Antibody Mutations at a Cytidine Deaminase Interface

The target is a bacterial cytidine deaminase: MAQLDVNTLIGAAIAARNLAYAPYSRFQVGAAVLSSSGRIFSGGNIENASYPLAMCAERVAIYSAYAAGECELQALAVVTPTSDVASPCGACRQVILELAPHARIILLNLTGAIRYTSPNELLPYGFGPAQLNDQ

The starting antibody Fv, numbered sequentially along each chain, with H: and L: distinguishing its heavy and light residues from the target's: VH: QVQLVQSGAEVKKPGSSVKVSCKASGGNFRFTIIHWVRQAPGQGLEWMGEISIVFDETDYNQRFKGRVTITADESTSTAYMELSSLRSEDTAVYYCARTLVENRGHYFDIWGQGTLVTVSS VL: DIVMTQTPLSLSVTPGQPASISCRSSQSLVNPNGRTFLHWYLQKPGQSPQLLIYEASKRFSGVPDRFSGSGSGTDFTLKISRVEAEDVGVYYCMQSLEYPITFGQGTKLEIK

Predicted structure:
Amino acid sequence: MAQLDVNTLIGAAIAARNLAYAPYSRFQVGAAVLSSSGRIFSGGNIENASYPLAMCAERVAIYSAYAAGECELQALAVVTPTSDVASPCGACRQVILELAPHARIILLNLTGAIRYTSPNELLPYGFGPAQLNDQ
Amino acid sequence: QVQLVQSGAEVKKPGSSVKVSCKASGGNFRFTIIHWVRQAPGQGLEWMGEISIVFDETDYNQRFKGRVTITADESTSTAYMELSSLRSEDTAVYYCARTLVENRGHYFDIWGQGTLVTVSS
Amino acid sequence: DIVMTQTPLSLSVTPGQPASISCRSSQSLVNPNGRTFLHWYLQKPGQSPQLLIYEASKRFSGVPDRFSGSGSGTDFTLKISRVEAEDVGVYYCMQSLEYPITFGQGTKLEIK
């Protein structure tokens, strides 16, 4: 993955924070995914007064790629406004494991702290298609 | 107000090295890319390389064959370009320029004032 | 490397008249999202370059509206609707789609 693509990916994630709808928490997260075709899809988190209906930025970005028919995801960047680099929530880890299983995961905050990880590192022993079909 | 202020002019002998500094003031240095571009007398612009500050990652124009090294010091918001094994044809004005990562377009919105490097015996 | 070719290399214009500068790239500058990675800079005499137009057609902040950019794929044009004395200098197109980043040769604009 070229450095130009990495720079574009995190720039998209940073910009996507401005599109977040987070009136209840005021916690604006941005995320962006890079597909194998070189396209980038992004999104901010979208809250709801009924909290279980909220959608994490990671999922907005991933679902946007899938809705465009772009299902081979090479990288995911997530930018949070935290003092330490925040990890995806459990539901997002499950979605990442199934829908972006080979993606390089780049987690950032607004001061530039970075953590690299993978779907398997985020959710070891996760439930996936193999468990439905074989186990 | 964001500025890029470069170090002063230098006169160097062939075979030596030069290190030019580029200090950024204002803005968030970590989410920038600092590029180095040179211009020989009467000639056009030639991109030498870049450093993505947040990743501490560089990319170089292969025409310099490893003679160029770009670094940054975040504590002073300063980027550096070192060119080794200097030749007379390296006489040029050396510019730093920046890209804001969040703009995604990889264009240079602010340029330093330039640093003249003269290589002569 | 993506080769950027500018025409003309030199241009002499009567004040108040239009000017047009062409830039051609050796391959498309459009990325998979449809963004165009072609930019225009002006270097006034004795100064460092300054950004005029980014992403083919977007005017940078503070740039007068007499400057406009257009084009697609491999063929791009910078237009000045009415040239003023302050527009003198060398104009460069630049592509930033692929490494190495490359510039056109420059077009020198002079006033008659």

All structures and binding effects here are model predictions, and experiments might show something different.

1. Should H:R104I go into the affinity-maturation round? Prediction: yes, it seems to boost binding. In CDR-H3, H:Arg104 lies against Thr8, Gly11 and Ala12 on a target helix. Isoleucine gives up Thr8 but keeps the other two. Glycine and alanine offer no charge to complement arginine, so a compact nonpolar side chain probably suits this patch better. This becomes the working design.

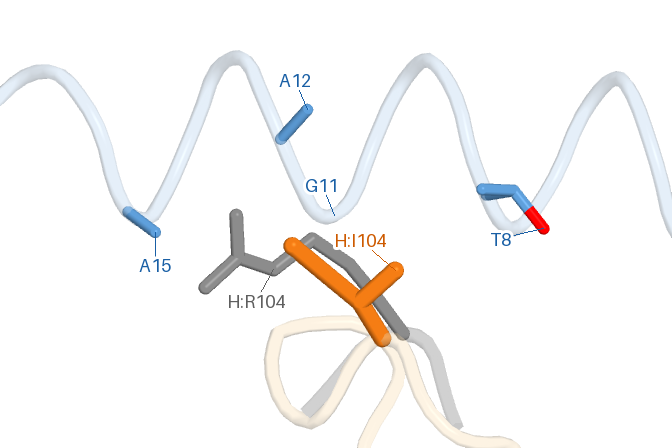
H:R104I beside target Thr8, Gly11, Ala12 and Ala15, with the old side chain gray, the new one orange and the target's residues blue. Dashes in these pictures mark polar contacts in a single prediction; only those that persist from model to model count as bonds in the text.

2. How would you characterise the impact of H:I33L on the bound state? Prediction: the bound state is greatly destabilised. Leucine touches target Asn7 just as H:Ile33 does, but L:Tyr99 loses its hydrogen bond to the backbone of target Leu4. Moving the side chain's branch point in CDR-H1 may shift the fit enough to disturb the light chain. H:Ile33 stays.

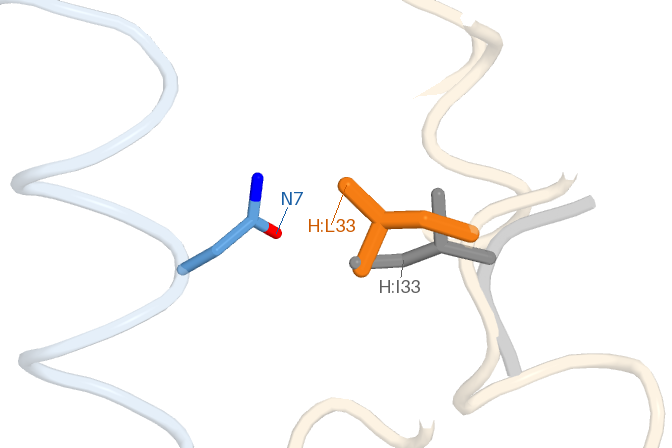
H:I33L beside target Asn7.

3. Is binding gained or reduced with L:Y99G? Prediction: sharply reduced. L:Tyr99, in CDR-L3, rests against target Gln3 and Leu4 and hydrogen-bonds to the Leu4 backbone. Glycine keeps no lasting contact, while H:Val54 loses target Gly112 and H:His106 loses target Asn7. A new bond from H:Asn28 to the target's Leu110 backbone and contact between H:Phe31 and target Leu108 apparently cannot compensate. The tyrosine is retained.

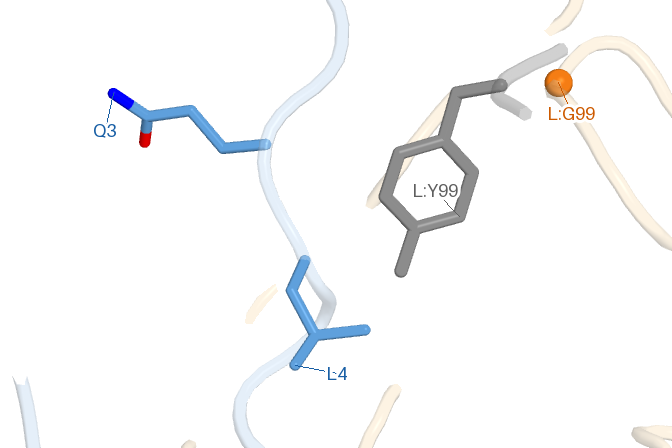
L:Y99G beside target Gln3 and Leu4.

4. Should H:V101Y be taken into affinity maturation? Prediction: it is optional, as binding seems about the same. H:Val101, in CDR-H3, touches target Ile10, and tyrosine reaches Asn7 as well. There appears to be room for a ring beside this helix, but the added contact brings no clear benefit. The working design keeps valine.

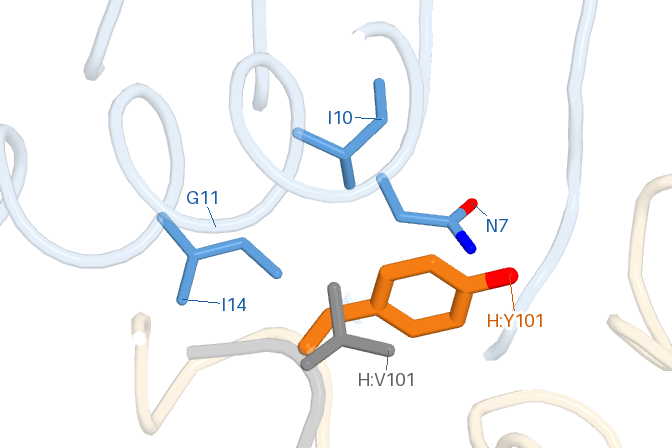
H:V101Y beside target Asn7, Ile10, Gly11 and Ile14.

5. What does H:H106L do to the bound state? Prediction: it is strongly destabilised. H:His106, in CDR-H3, sits against target Leu4 and Asn7 and hydrogen-bonds to Thr8. Leucine retains only Leu4, and the bond from L:Tyr99 to that residue's backbone disappears, although H:Asn28 gains one to the target's Leu110 backbone. A hydrocarbon side chain cannot replace histidine's polar ring nitrogens, which probably accounts for much of the loss. Histidine stays.

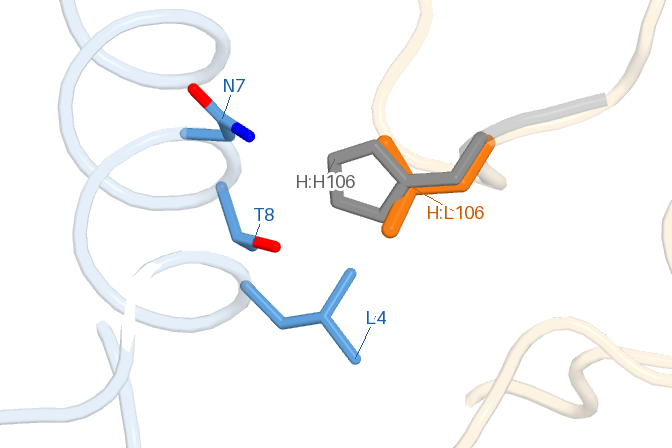
H:H106L beside target Leu4, Asn7 and Thr8.

6. Does L:N33W strengthen or weaken binding? Prediction: it weakens it severely. L:Asn33, in CDR-L1, meets a target strand, touching Arg39 and hydrogen-bonding to the Ile40 backbone. With tryptophan, the antibody cannot be placed reliably, so its new contacts are unknown. A bulky indole may be unable to approach the backbone as a small amide does. The mutation is set aside.

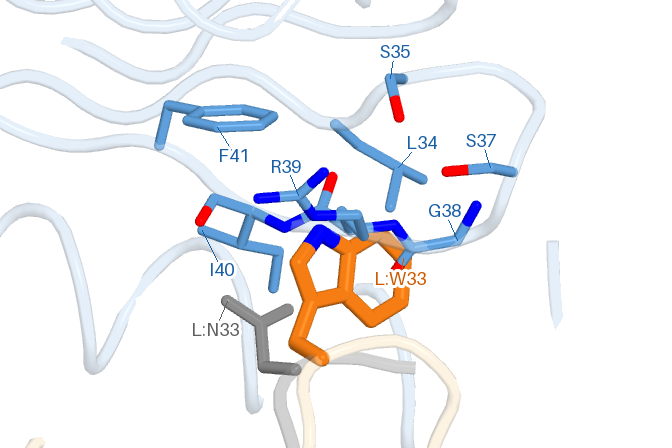
L:N33W laid onto the earlier design's pose, near target Ser37, Gly38, Arg39, Ile40 and Phe41.

7. Does L:Y99D belong in the affinity-maturation round? Prediction: no, it seems to undermine binding badly. The mutation removes the tyrosine that covers target Gln3 and Leu4 and bonds to the Leu4 backbone, and no trustworthy bound arrangement emerges. Aspartate is polar but short and charged. Taken with the glycine result, this suggests that the position needs tyrosine's reach and broad ring. L:Tyr99 remains.

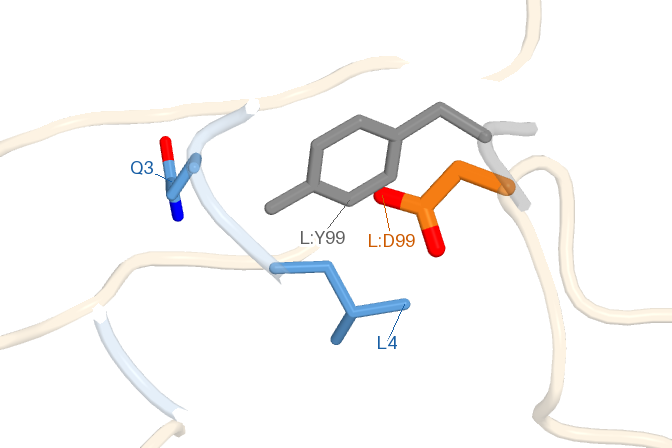
L:Y99D beside target Gln3 and Leu4.

8. How does the bound state respond to H:D59L? Prediction: it is greatly destabilised. H:Asp59, in CDR-H2, only grazes target Gln3, yet with leucine the antibody's placement becomes uncertain. So faint a contact does not explain the result. Aspartate might support the antibody's own loop arrangement, but that is conjecture. The working design keeps it.

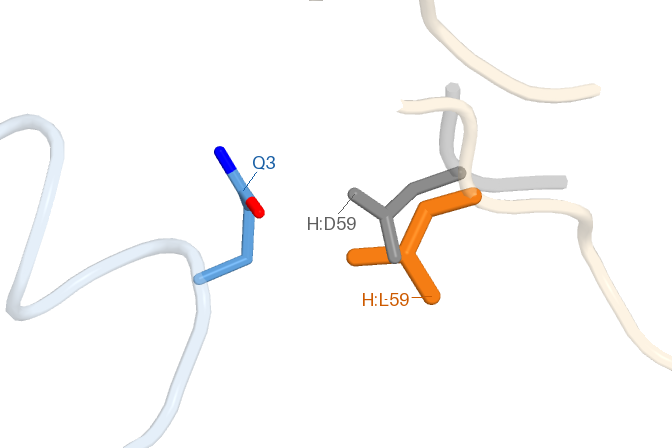
H:D59L beside target Gln3.

9. Is binding gained or reduced with H:F31L? Prediction: gained. H:Phe31, in CDR-H1, spans target Ile14, Leu110 and Gly112. Leucine leaves Ile14 and settles along Leu110, Thr111 and Gly112, while H:Asn28 gains a hydrogen bond to the Thr111 backbone. The smaller, still hydrophobic side chain may let the antibody fit more closely where this target loop runs into a strand. H:F31L joins H:R104I in the working design.

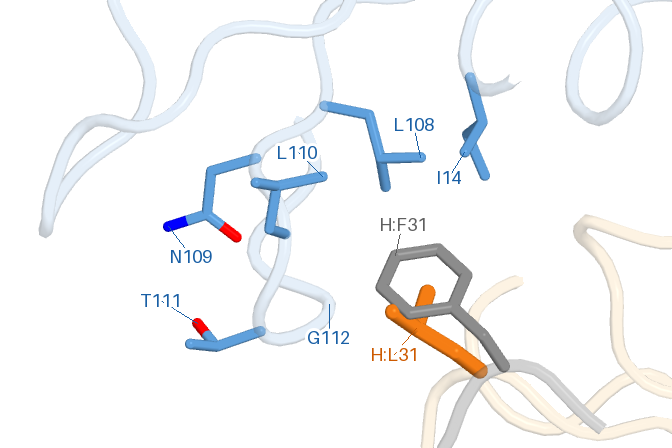
H:F31L beside target Ile14, Leu108, Leu110, Thr111 and Gly112.

10. Should L:N33V go into the affinity-maturation round? Prediction: no, it seems to weaken binding substantially. In the working design, L:Asn33 both touches target Ile40 and hydrogen-bonds to its backbone. Valine preserves the touch, but its side chain cannot make the bond. Since the two residues are similar in size, this points to the amide's chemistry as the important feature. Asparagine stays.

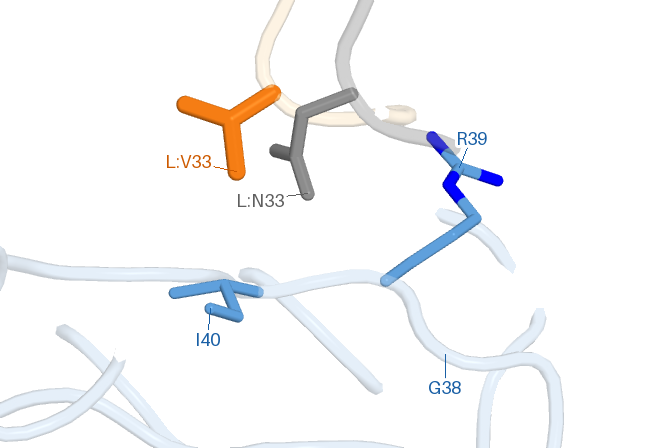
L:N33V beside target Gly38, Arg39 and Ile40.

11. How would you characterise the bound state after H:H106S? Prediction: it is strongly destabilised. Here H:His106 contacts target Leu4, Asn7 and Thr8, with hydrogen bonds to Thr8 and the Leu4 backbone. Serine holds none of these steadily, and L:Tyr99 loses target Gln3. New contacts from H:Asn28 to target Leu110 and Thr111, and from H:Phe55 to target Asn7, do not rescue the design. Leucine offers bulk and serine polarity, but the site seems to need both, so histidine is retained.

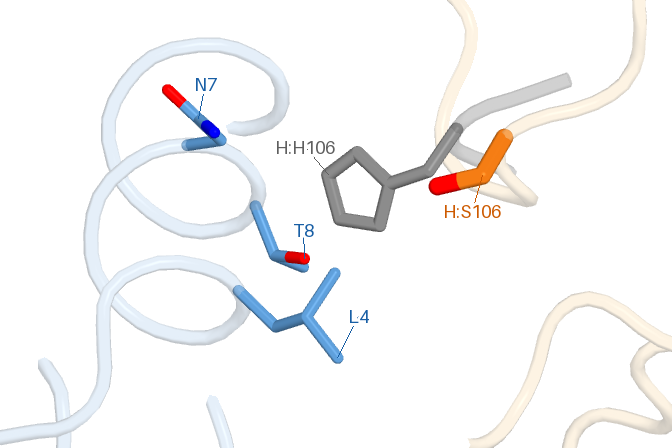
H:H106S beside target Leu4, Asn7 and Thr8.

12. Does binding rise or fall with H:V101L? Prediction: it rises. Leucine trades valine's contact with target Ile10 for one with Asn7, and H:Asn28 gains a hydrogen bond to the target's Leu110 backbone. Neither change is a full explanation, since tyrosine also reaches Asn7 and the same bond appears in much poorer designs. Leucine's intermediate size and flexibility may simply fit the helix better. H:V101L enters the working design.

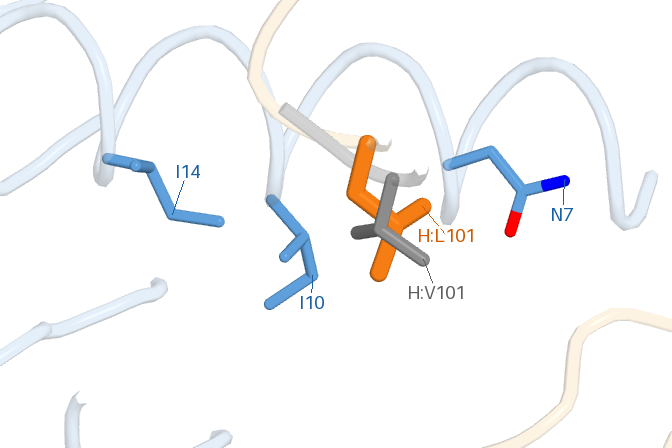
H:V101L beside target Asn7, Ile10 and Ile14.

13. Is H:E50T one to take into affinity maturation? Prediction: it is optional, with binding seemingly little affected. H:Glu50, in CDR-H2, only brushes target Asn7, and threonine has no persistent target contact. Elsewhere, H:Phe55 picks up target Gln3 and Tyr116, and H:Leu101 picks up target Ile10, without a clear net benefit. The glutamate's charge appears dispensable, but the working design is left as it is.

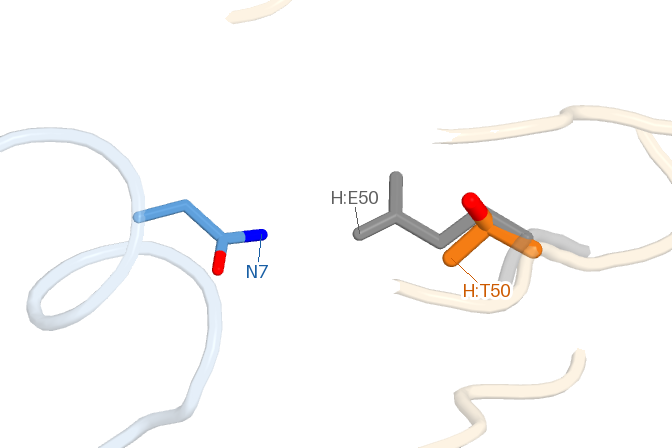
H:E50T beside target Asn7.

14. What is the impact of H:E102V on the bound state? Prediction: it is essentially unaltered. H:Glu102, in CDR-H3, leans on target Ile14, while valine touches both Ile14 and Ala15. The carbon portion of glutamate may already supply what this nonpolar stretch of helix needs, leaving little for valine to add. The mutation is not carried forward.

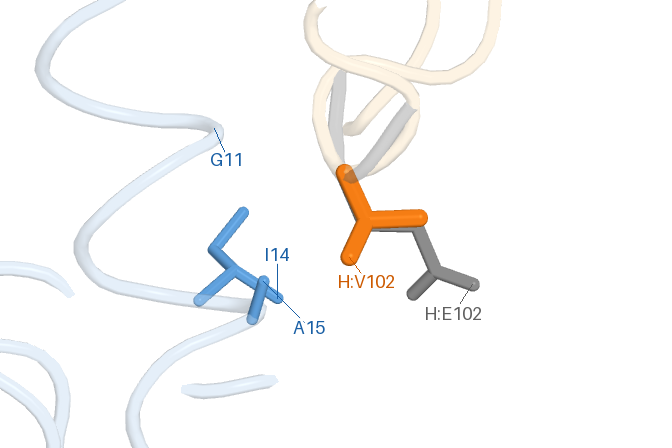
H:E102V beside target Gly11, Ile14 and Ala15.

The best design overall carries H:R104I, H:F31L and H:V101L. It is predicted to bind far better than the starting antibody, and its interface is modelled with confidence.

Its sequence is: VH: QVQLVQSGAEVKKPGSSVKVSCKASGGNFRLTIIHWVRQAPGQGLEWMGEISIVFDETDYNQRFKGRVTITADESTSTAYMELSSLRSEDTAVYYCARTLLENIGHYFDIWGQGTLVTVSS VL: DIVMTQTPLSLSVTPGQPASISCRSSQSLVNPNGRTFLHWYLQKPGQSPQLLIYEASKRFSGVPDRFSGSGSGTDFTLKISRVEAEDVGVYYCMQSLEYPITFGQGTKLEIK

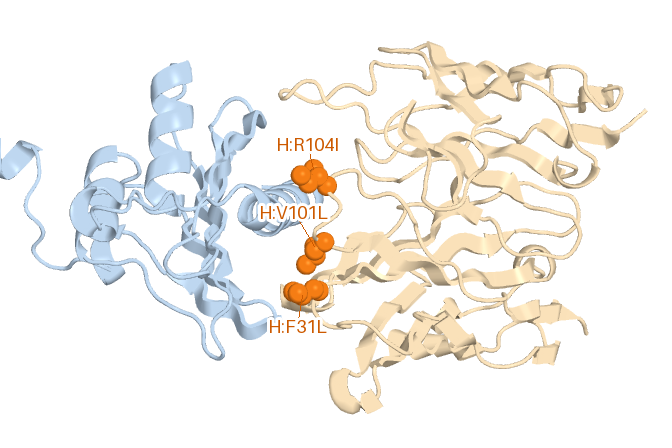
The whole final complex, with the target pale blue, the antibody pale orange and the side chains of H:F31L, H:V101L and H:R104I as orange spheres.

What, then, does this target want from a binder? The predictions favor medium-sized aliphatic side chains at three positions: H:Ile104 over target Gly11 and Ala12, H:Leu101 against target Asn7, and H:Leu31 against target Leu108, Leu110 and Gly112. They also favor keeping side chains that combine close packing with a hydrogen bond. These are the polar ring of H:His106 at target Leu4, Asn7 and Thr8, the long aromatic L:Tyr99 at target Gln3 and Leu4, and the small amide of L:Asn33 at the target's Ile40 backbone. H:Arg30, H:Ser52, H:Val54 and H:Phe55 also line the modelled interface, though no mutation tests them.

The predictions argue against shrinking either ring, or replacing the histidine or the amide with a hydrophobic side chain. They also discourage leucine in place of H:Ile33 or H:Asp59, however conservative or peripheral those changes look. H:Glu50 and H:Glu102 tolerate the substitutions tried, but added contacts alone are no reason to expect tighter binding.